Shaping a nanobody against a gamma-glutamylcyclotransferase

The target is a gamma-glutamylcyclotransferase from Pinibacter, possibly one domain of a longer protein.

Its sequence is: MSTCLFVYGTLRKPFPAHSMIEEYFSFVCNAQIRGVLYDEGNFPAAVPTDAQLFIQGELYKLKNDDLFVDAFAKLDKYEETQSELFVRETTTVFADNNSIKAWIYWYGKSVENLDVIESGDVVEYYNNQKNKVK

The binder, a nanobody of 120 residues, starts as: QVQLVESGGGLVQPGGSLRLSCAASGFTISDHGMSWVRQAPGEGFEWVSSIYPNGDKYDGDSAKGRFTTSRDDAKNTLYLQMSNLQPEDTGVYYCATALETDTGTFKMSWGQGTQVTVSS

Here is the predicted structure of the unmutated complex.
């Protein structure tokens, strides 16, 4: 069971909800995953892809393995996994020439009518002032 | 009774300074990530800066080197010290945080904002 988490959206620095990550996890590095990032309007939404498209984010590791249950219970509430708004799975995370399995929250609803965030980077996207802060 | 109240905005000349305050009640600001966000006329929201419970601070590109975020835990108040203000800094400034609701979900809490106008 992985003790690493990859965050790409409102759980990233510099968003306010990042404090939930800081409480339970230590920063490892900036990293990327294979996926496509969409603008849902109120939050970014990532889906997996087999294409050569990447999402920019941050890799974290639990400060202590004993925190797993408490940390992911809180994050699952935040991401609303009971309603399948987001779905928690593991994925391959890339950092330089290395890779590791880490948890991620994939968007669980349709993206058919959503705009693509072409850079794959929500911080860059919101610094260009197109969307509200969640 | 969560409440965030921004103040300290006003009219300043280019190159001037302002200090914004955000008085919080109903929660303890040192337990949460706190952010300053601004909105220029006719534009979307722009993140300005954040401070986290551990004291770490992050600044947006437009704020880097000119603005300093701090908090006074005893007064439960967040501050933004702005210097070398330019017309492009004109807008409404909000403080914001994410708080857990009674049903266990999370929502953004915002103040009403304070107007900053930089004009000669």
């Amino acid at each position: 069971m992985s003790t690493c988490l990859f965050v790409y959206g409102t759980l990233r620095k510099p968003f306010p909800a990042h404090s939930m990550i800081e409480e339970y996890f230590s920063f490892v590095c900036n990293a990327q995953i294979r996926g496509v990032l969409y603008d849902e309007g109120n939050f970014p939404a990532a889906v997996p892809t087999d294409a050569q498209l990447f999402i920019q984010g941050e890799l974290y590791k639990l400060k202590n393995d004993d925190l797993f249950v408490d940390a992911f219970a809180k994050l699952d509430k935040y991401e609303e996994t009971q309603s399948e708004l987001f779905v928690r799975e593991t994925t391959t995370v890339f950092a330089d020439n290395n890779s590791i399995k880490a948890w991620i929250y994939w968007y669980g609803k349709s993206v058919e009518n959503l705009d693509v965030i072409e850079s794959g980077d929500v911080v860059e996207y919101y610094n260009n002032q197109k969307n509200k802060v969640k | 009774q969560v409440q965030l109240v921004e103040s300290g905005g006003g009219l300043v000349q280019p190159g001037g300074s302002l200090r914004l305050s955000c008085a919080a009640s109903g929660f303890t600001i040192s337990d949460h990530g706190m952010s300053w966000v601004r909105q220029a006329p006719g534009e979307g929201f722009e993140w300005v800066s954040s401070i986290y419970p551990n004291g770490d601070k992050y600044d947006g590109d437009s704020a880097k080197g000119r603005f300093t975020t701090s908090r006074d835990d005893a007064k439960n108040t967040l501050y933004l010290q702005m210097s070398n203000l330019q017309p492009e800094d004109t807008g409404v400034y909000y403080c914001a945080t994410a708080l857990e609701t009674d049903t266990g979900t999370f929502k953004m809490s915002w103040g009403q904002g304070t107007q900053v106008t930089v004009s000669s």

The site of interest takes in the target's loop and helix from K13 to E23, the stretch from K77 to E80 with F43 and F86, and the tail from Y126 to K134. Every structure here is a computed model, and every binding outcome is a prediction rather than a measurement.

Numbering runs sequentially along each chain, not by an antibody scheme. Substitutions are always in the nanobody, mostly in its three binding loops, CDR1, CDR2 and CDR3. Each round is made from, and compared with, the working design, meaning the best so far. At first that is the starting sequence, which the modelling cannot place reliably on the target.

Does a variant with G33→P in CDR1 and A96→M at the base of CDR3 hold on to the target more tightly? Seemingly not; its predicted grip loosens. Proline stiffens the backbone and methionine adds greasy bulk, but neither version has a dependable pose, so contacts cannot explain the result. Both substitutions are dropped.

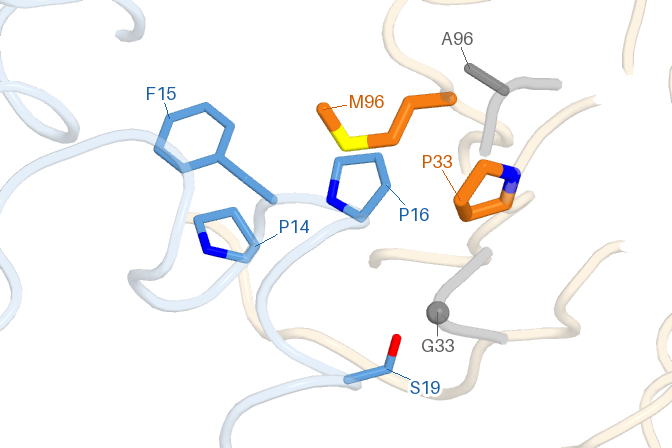
A96→M and G33→P with target P14, F15, P16 and S19; in the close-ups, old side chains are gray, new ones orange and target residues blue. Dashes in these pictures mark polar contacts in a single prediction; the text follows the consensus of the predictions, so the two can differ.

What verdict describes the predicted effect of G33→P alone? Decline. The binding position is still uncertain, but this time the proline is solely responsible. The loop may need glycine's flexibility or small size, and G33 stays.

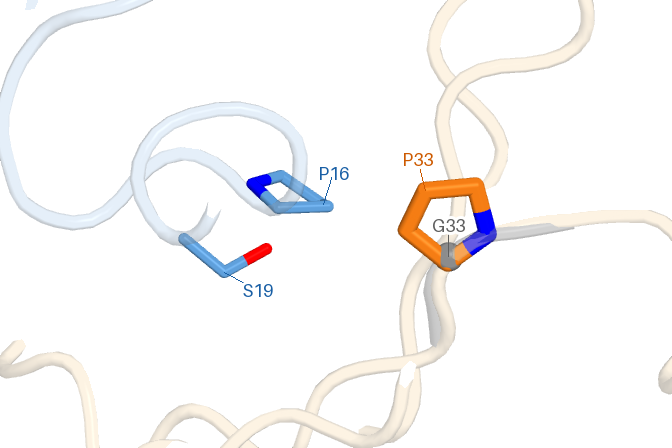
G33→P with target P16 and S19, the old binder laid onto the new pose.

Is a variant with S50→E and Y52→E in CDR2, plus T97→S and G104→D in CDR3, a stronger binder, a weaker one or unchanged? Weaker, by prediction. It adds three negative charges and removes an aromatic ring without finding a clear pose. No single substitution can be blamed, and none is kept.

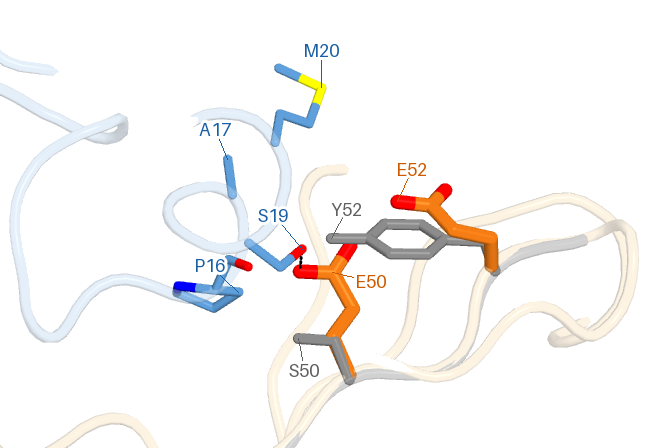
Y52→E and S50→E with target P16, A17, S19 and M20, the old binder laid onto the new pose.

Does Y52→T on its own tighten the hold? Apparently not; the modelled grip slackens. Threonine keeps a hydroxyl but gives up tyrosine's ring and reach. With no trustworthy interface to inspect, the cause stays open, and tyrosine remains.

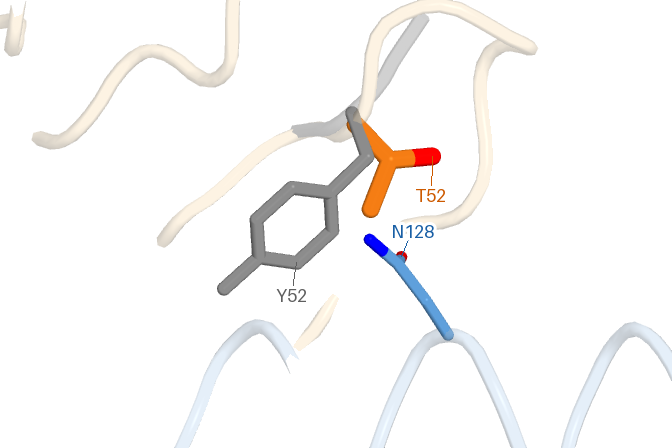
Y52→T with target N128, the old binder laid onto the new pose.

What do S35→F in CDR1 and T105→Y in CDR3 do to predicted binding? Decline. Two small polar side chains become large aromatic ones, yet the nanobody is no easier to place. The working design is unchanged.

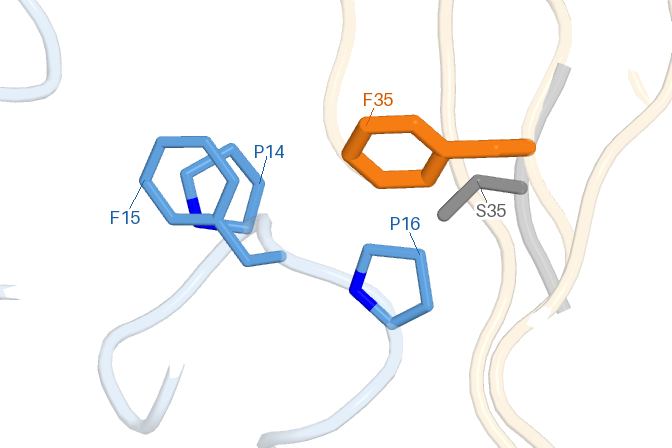
S35→F with target P14, F15 and P16.

Where does G33→H belong: stronger, weaker or no change? Among the weaker binders, the prediction says, and it too lacks a settled pose. Histidine and proline have little in common, which suggests that the harm lies in losing glycine. G33 is retained.

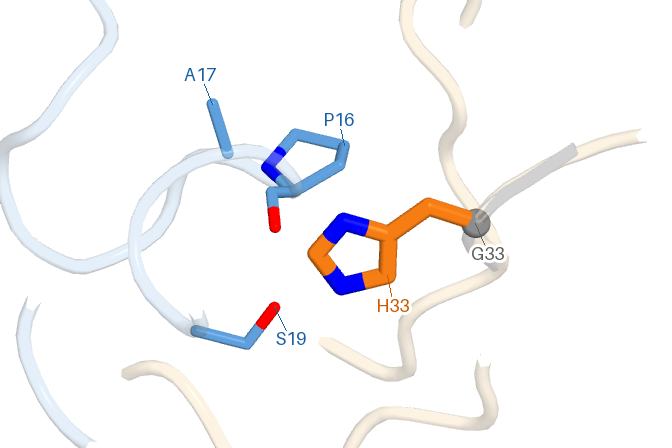
G33→H with target P16, A17 and S19, the old binder laid onto the new pose.

Do Y52→N and G104→F together give a firmer grip? Seemingly not; a looser one is predicted. A ring leaves CDR2 and another appears in CDR3, but no reliable contacts emerge to tell their effects apart. The pair is set aside.

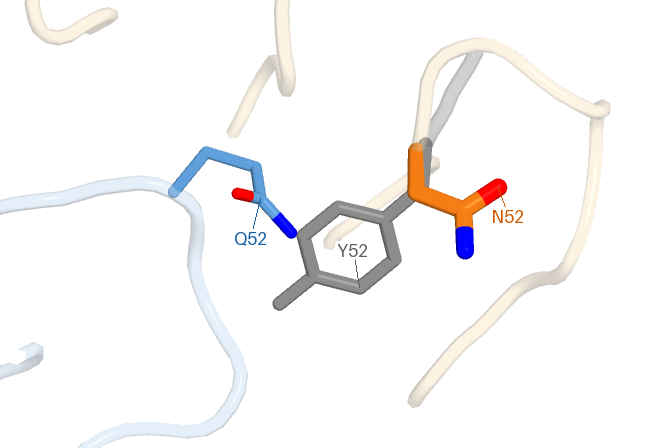
Y52→N with target Q52, the old binder laid onto the new pose.

Which word sums up the computed consequence of Y52→S? Decline. The pose remains undefined. Serine and threonine have now each fallen short of tyrosine, so a hydroxyl on a short side chain appears to be no replacement, and Y52 stays.

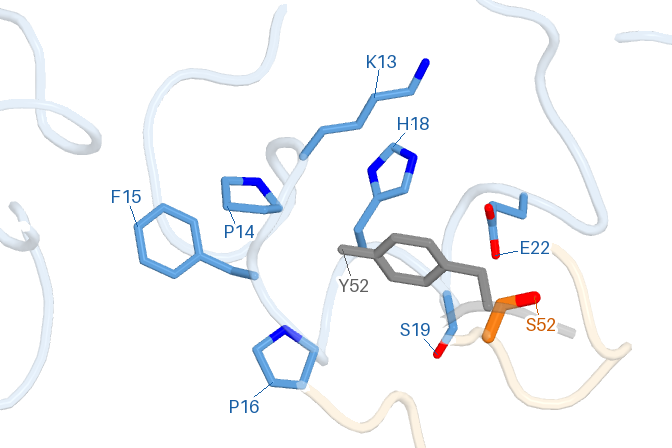
Y52→S with target K13, P14, F15, P16, H18, S19 and E22.

Do P53→K in CDR2 and F106→L in CDR3 make a stronger binder, a weaker one or no difference? A far stronger binder is predicted, and a well-defined pose appears for the first time. The backbone of K53 hydrogen-bonds to the target's S19, while L106 rests against the target's hydrophobic A17 and M20.

Proline has no backbone NH to donate and restricts a loop's shape, so replacing it may let CDR2 fit the target's helix. That is an inference, since the two substitutions arrive together. Both enter the working design.

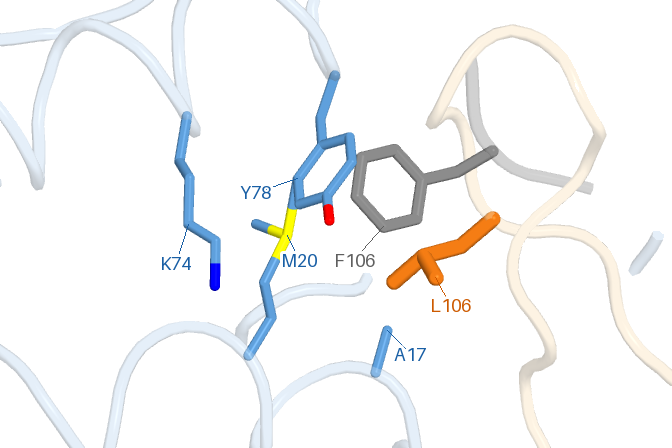
F106→L with target A17, M20, K74 and Y78.

Does the nanobody cling more tightly with Y52→F and N54→G in CDR2 and A98→L and M108→E in CDR3? Seemingly not; its predicted grip loosens sharply, and the pose is no longer reliable. In the working design, Y52 lies against the target's K13, P16, H18, S19 and E22, and hydrogen-bonds to the backbone of P14 and F15. N54 hydrogen-bonds to the target's E22, A98 touches its P16 and A17, and M108 meets its P16, V133 and K134.

The variant removes two hydrogen-bonding groups, enlarges a small contact residue and puts a charge against a largely nonpolar patch. Any of these could hurt, and all four are discarded.

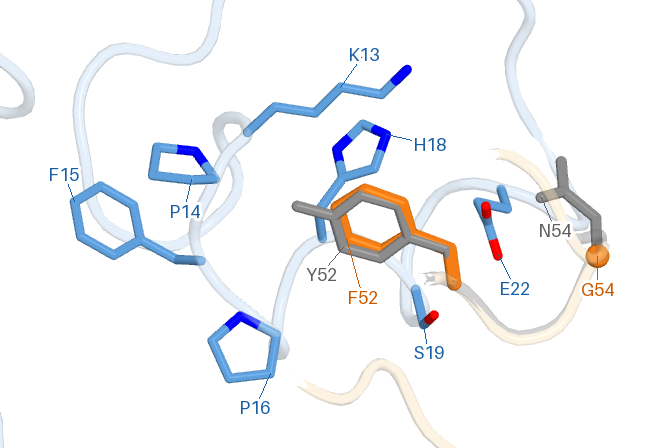
Y52→F and N54→G with target K13, P14, F15, P16, H18, S19 and E22, the variant laid onto the earlier design's pose.

How would you sum up the modelled effect of combining G33→A, Y52→F, L106→F and M108→I? Decline, and a steep one, with no clear pose left. The backbone of G33 hydrogen-bonds to the target's S19 in the working design, so even a methyl group might crowd that close approach. Y52 also loses its hydroxyl, and the side chains facing the target's A17 and M20 and its P16, V133 and K134 change shape. The blame cannot be divided, and nothing carries forward.

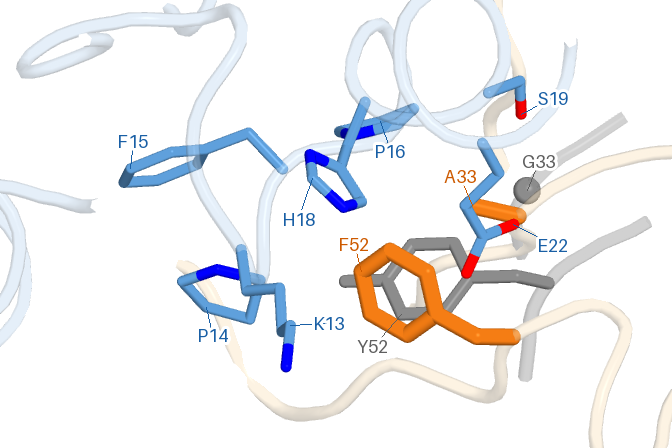
Y52→F and G33→A with target K13, P14, F15, P16, H18, S19 and E22.

Which bin takes Y52→F paired with M108→P: stronger, weaker or no change? Weaker, according to the model, though the pose survives. F52 still touches the target's K13, H18 and E22, and now P14, but it loses P16, S19 and both hydrogen bonds to the backbone. P108 keeps the target's V133 and K134 but lets go of P16.

In the nanobody's framework, W47 also loses the target's P16, while Q39 gains a hydrogen bond to the backbone of its K130. The missing hydroxyl and the thinner cover over P16 are both plausible costs. Y52 and M108 stay.

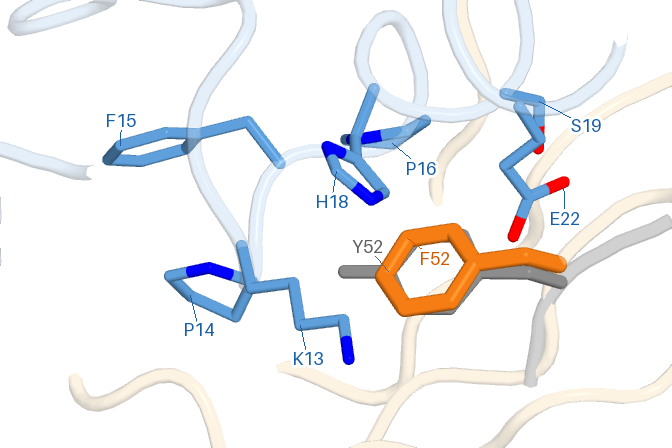
Y52→F with target K13, P14, F15, P16, H18, S19 and E22.

Is the hold any tighter with G33→V in CDR1 and Y58→F in CDR2? It seems not; the computed grip is much looser, and the pose becomes uncertain. Branched valine arrives where glycine's backbone bonds to the target's S19, and the ring lying on the target's K13 and P14 loses its hydroxyl. Crowding at position 33 would fit the earlier glycine replacements, although Y58→F may contribute. Neither is kept.

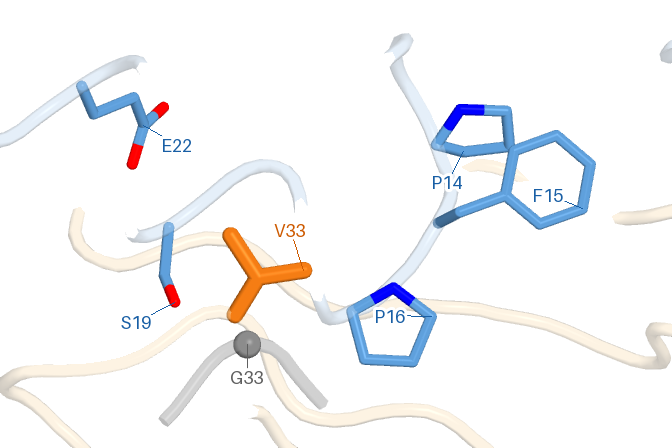
G33→V with target P14, F15, P16, S19 and E22.

What verdict fits the predicted result of K53→Y with M108→Y? Decline, by a wide margin. The nanobody can no longer be placed with confidence. Tyrosine could in principle make K53's backbone bond to the target's S19, but it lacks lysine's charge and flexibility. At 108, a rigid ring may fit less easily than methionine among the target's P16, V133 and K134. The pair is dropped.

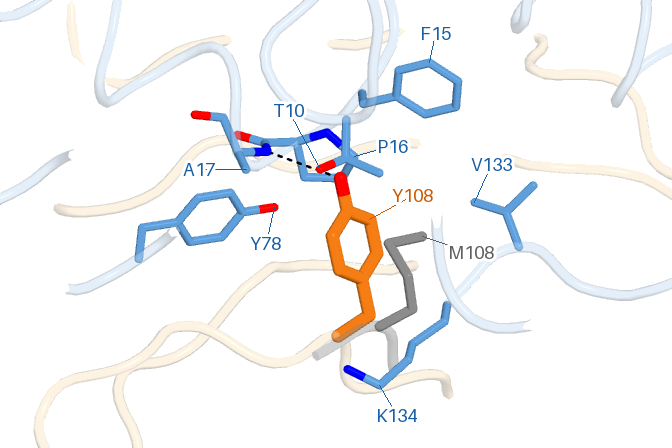
M108→Y with target T10, F15, P16, A17, Y78, V133 and K134.

Does N54→S in CDR2 count as stronger, weaker or unchanged? Stronger, in the prediction. N54 touches the target's E22 and hydrogen-bonds to it, whereas S54 bonds to E22 through both side chain and backbone. Nearby, the nanobody's D56 gains a salt bridge with the target's K13. The shorter serine probably lets the loop settle closer while still offering the glutamate a donor. This lone substitution earns the credit and joins the working design.

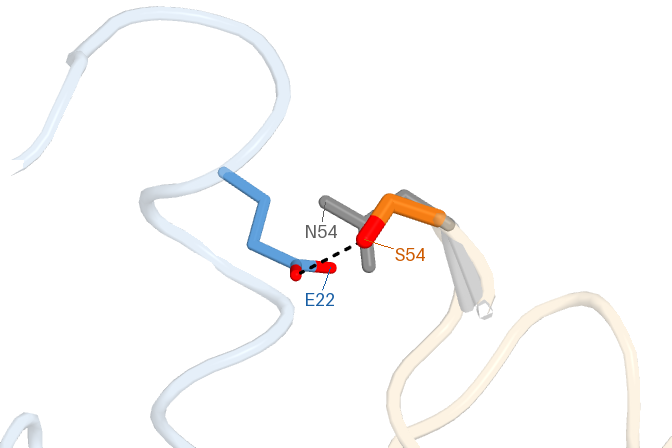
N54→S with target E22.

Does I29→F in CDR1, together with A98→L, T105→G and M108→S in CDR3, strengthen the grip? Seemingly not; it is predicted to weaken greatly, and the pose dissolves. I29 has no consistent contact with the target, so its effect would likely be indirect. Glycine removes the side chain that touches the target's E80, serine shortens the reach toward its P16, V133 and K134, and leucine may crowd its P16 and A17.

Both variants carrying A98→L fare badly, but both also change M108, so neither isolates the cause. The working design stands.

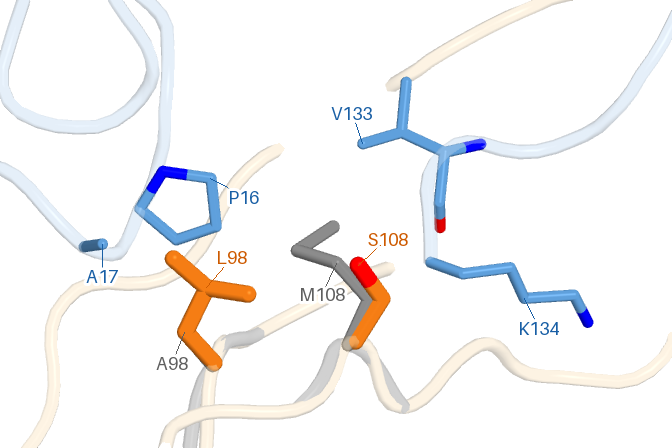
A98→L and M108→S with target P16, A17, V133 and K134, the variant laid onto the earlier design's pose.

What is the forecast for binding with Y58→W in CDR2 and G104→A, T105→K and L106→F in CDR3? Improvement. W58 covers the target's K13 and P14 as tyrosine does, with a broader ring. G104 only grazes the target's K77, whereas A104 sits against its Y78 and E80. T105 touches the target's E80, but K105 stretches along its F43, Y78 and F86 and forms a salt bridge with E79. L106 by now contacts the target's A17 and Y78, and F106 adds M20.

Lysine seems well suited here, since its hydrocarbon stem can lie on aromatic rings while its charged tip meets a carboxylate. Still, the four substitutions share the credit, and all are kept. Phenylalanine's return at 106 hints that P53→K was the more important half of that earlier pair.

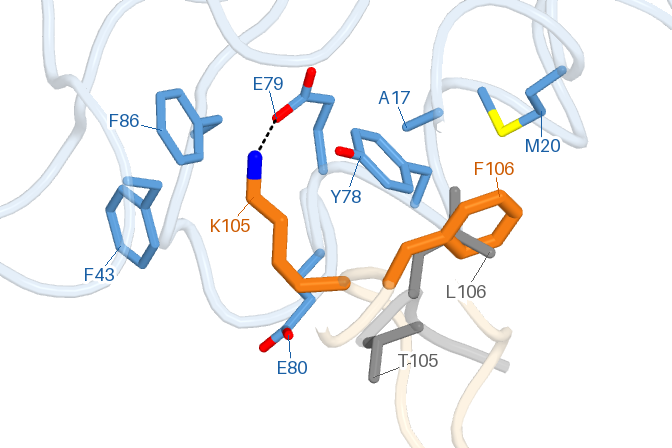
T105→K and L106→F with target A17, M20, F43, Y78, E79, E80 and F86.

Into which bin do S35→D in CDR1 and D56→L in CDR2 fall: stronger, weaker or no change? Far weaker, as modelled, with no dependable pose. S35 hydrogen-bonds to the backbone of the target's P14, and a charged aspartate cannot donate to a carbonyl as serine can. Leucine at 56 removes a like charge near the target's E22, but also the salt bridge with its K13. Either loss could matter, and both substitutions are rejected.

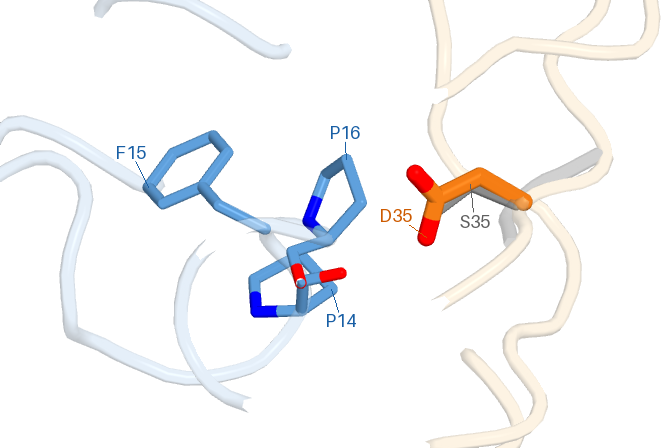
S35→D with target P14, F15 and P16, the variant laid onto the earlier design's pose.

The best design overall carries P53→K, N54→S, Y58→W, G104→A and T105→K, with position 106 back at its original phenylalanine. It is predicted to bind far better than the start, through a confidently modelled interface.

Its sequence is: QVQLVESGGGLVQPGGSLRLSCAASGFTISDHGMSWVRQAPGEGFEWVSSIYKSGDKWDGDSAKGRFTTSRDDAKNTLYLQMSNLQPEDTGVYYCATALETDTAKFKMSWGQGTQVTVSS

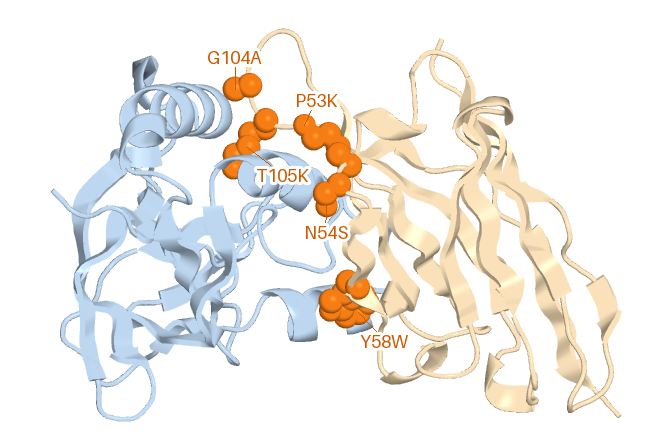
The whole final complex, with the target pale blue, the binder pale orange and side chains that differ from the start as orange spheres.

What does this target want from a binder? Along its K13 to E23 stretch, the predictions favor close approach and hydrogen bonds. That means glycine at nanobody position 33, serines at 35 and 50 bonding to the backbone of the target's P14, and tyrosine at 52 supplying both ring and hydroxyl. They favor lysine at 53, which in the final model bonds to the target's S19 and E22 and forms a salt bridge with E23. A small donor at 54 serves the target's E22, aspartate at 56 pairs with its K13, and a broad ring at 58 covers its K13 and P14.

In CDR3, the predictions favor small alanines at 98 and 104, a long positive side chain at 105 for the target's aromatic patch and E79, a hydrophobic residue at 106, and flexible methionine at 108. The framework completes the modelled interface: Q39, F45, Y94 and W110 engage the target's tail, and W47 lies on its P14 and F15, though none of these is varied.

The clearest things to avoid, by these predictions, are replacing G33 and shrinking Y52. Proline at 53, extra bulk at 35 or 98, loss of the Y52 hydroxyl or the D56 charge, and replacements for M108 also look unfavorable, but that evidence comes only from substitutions made in combination.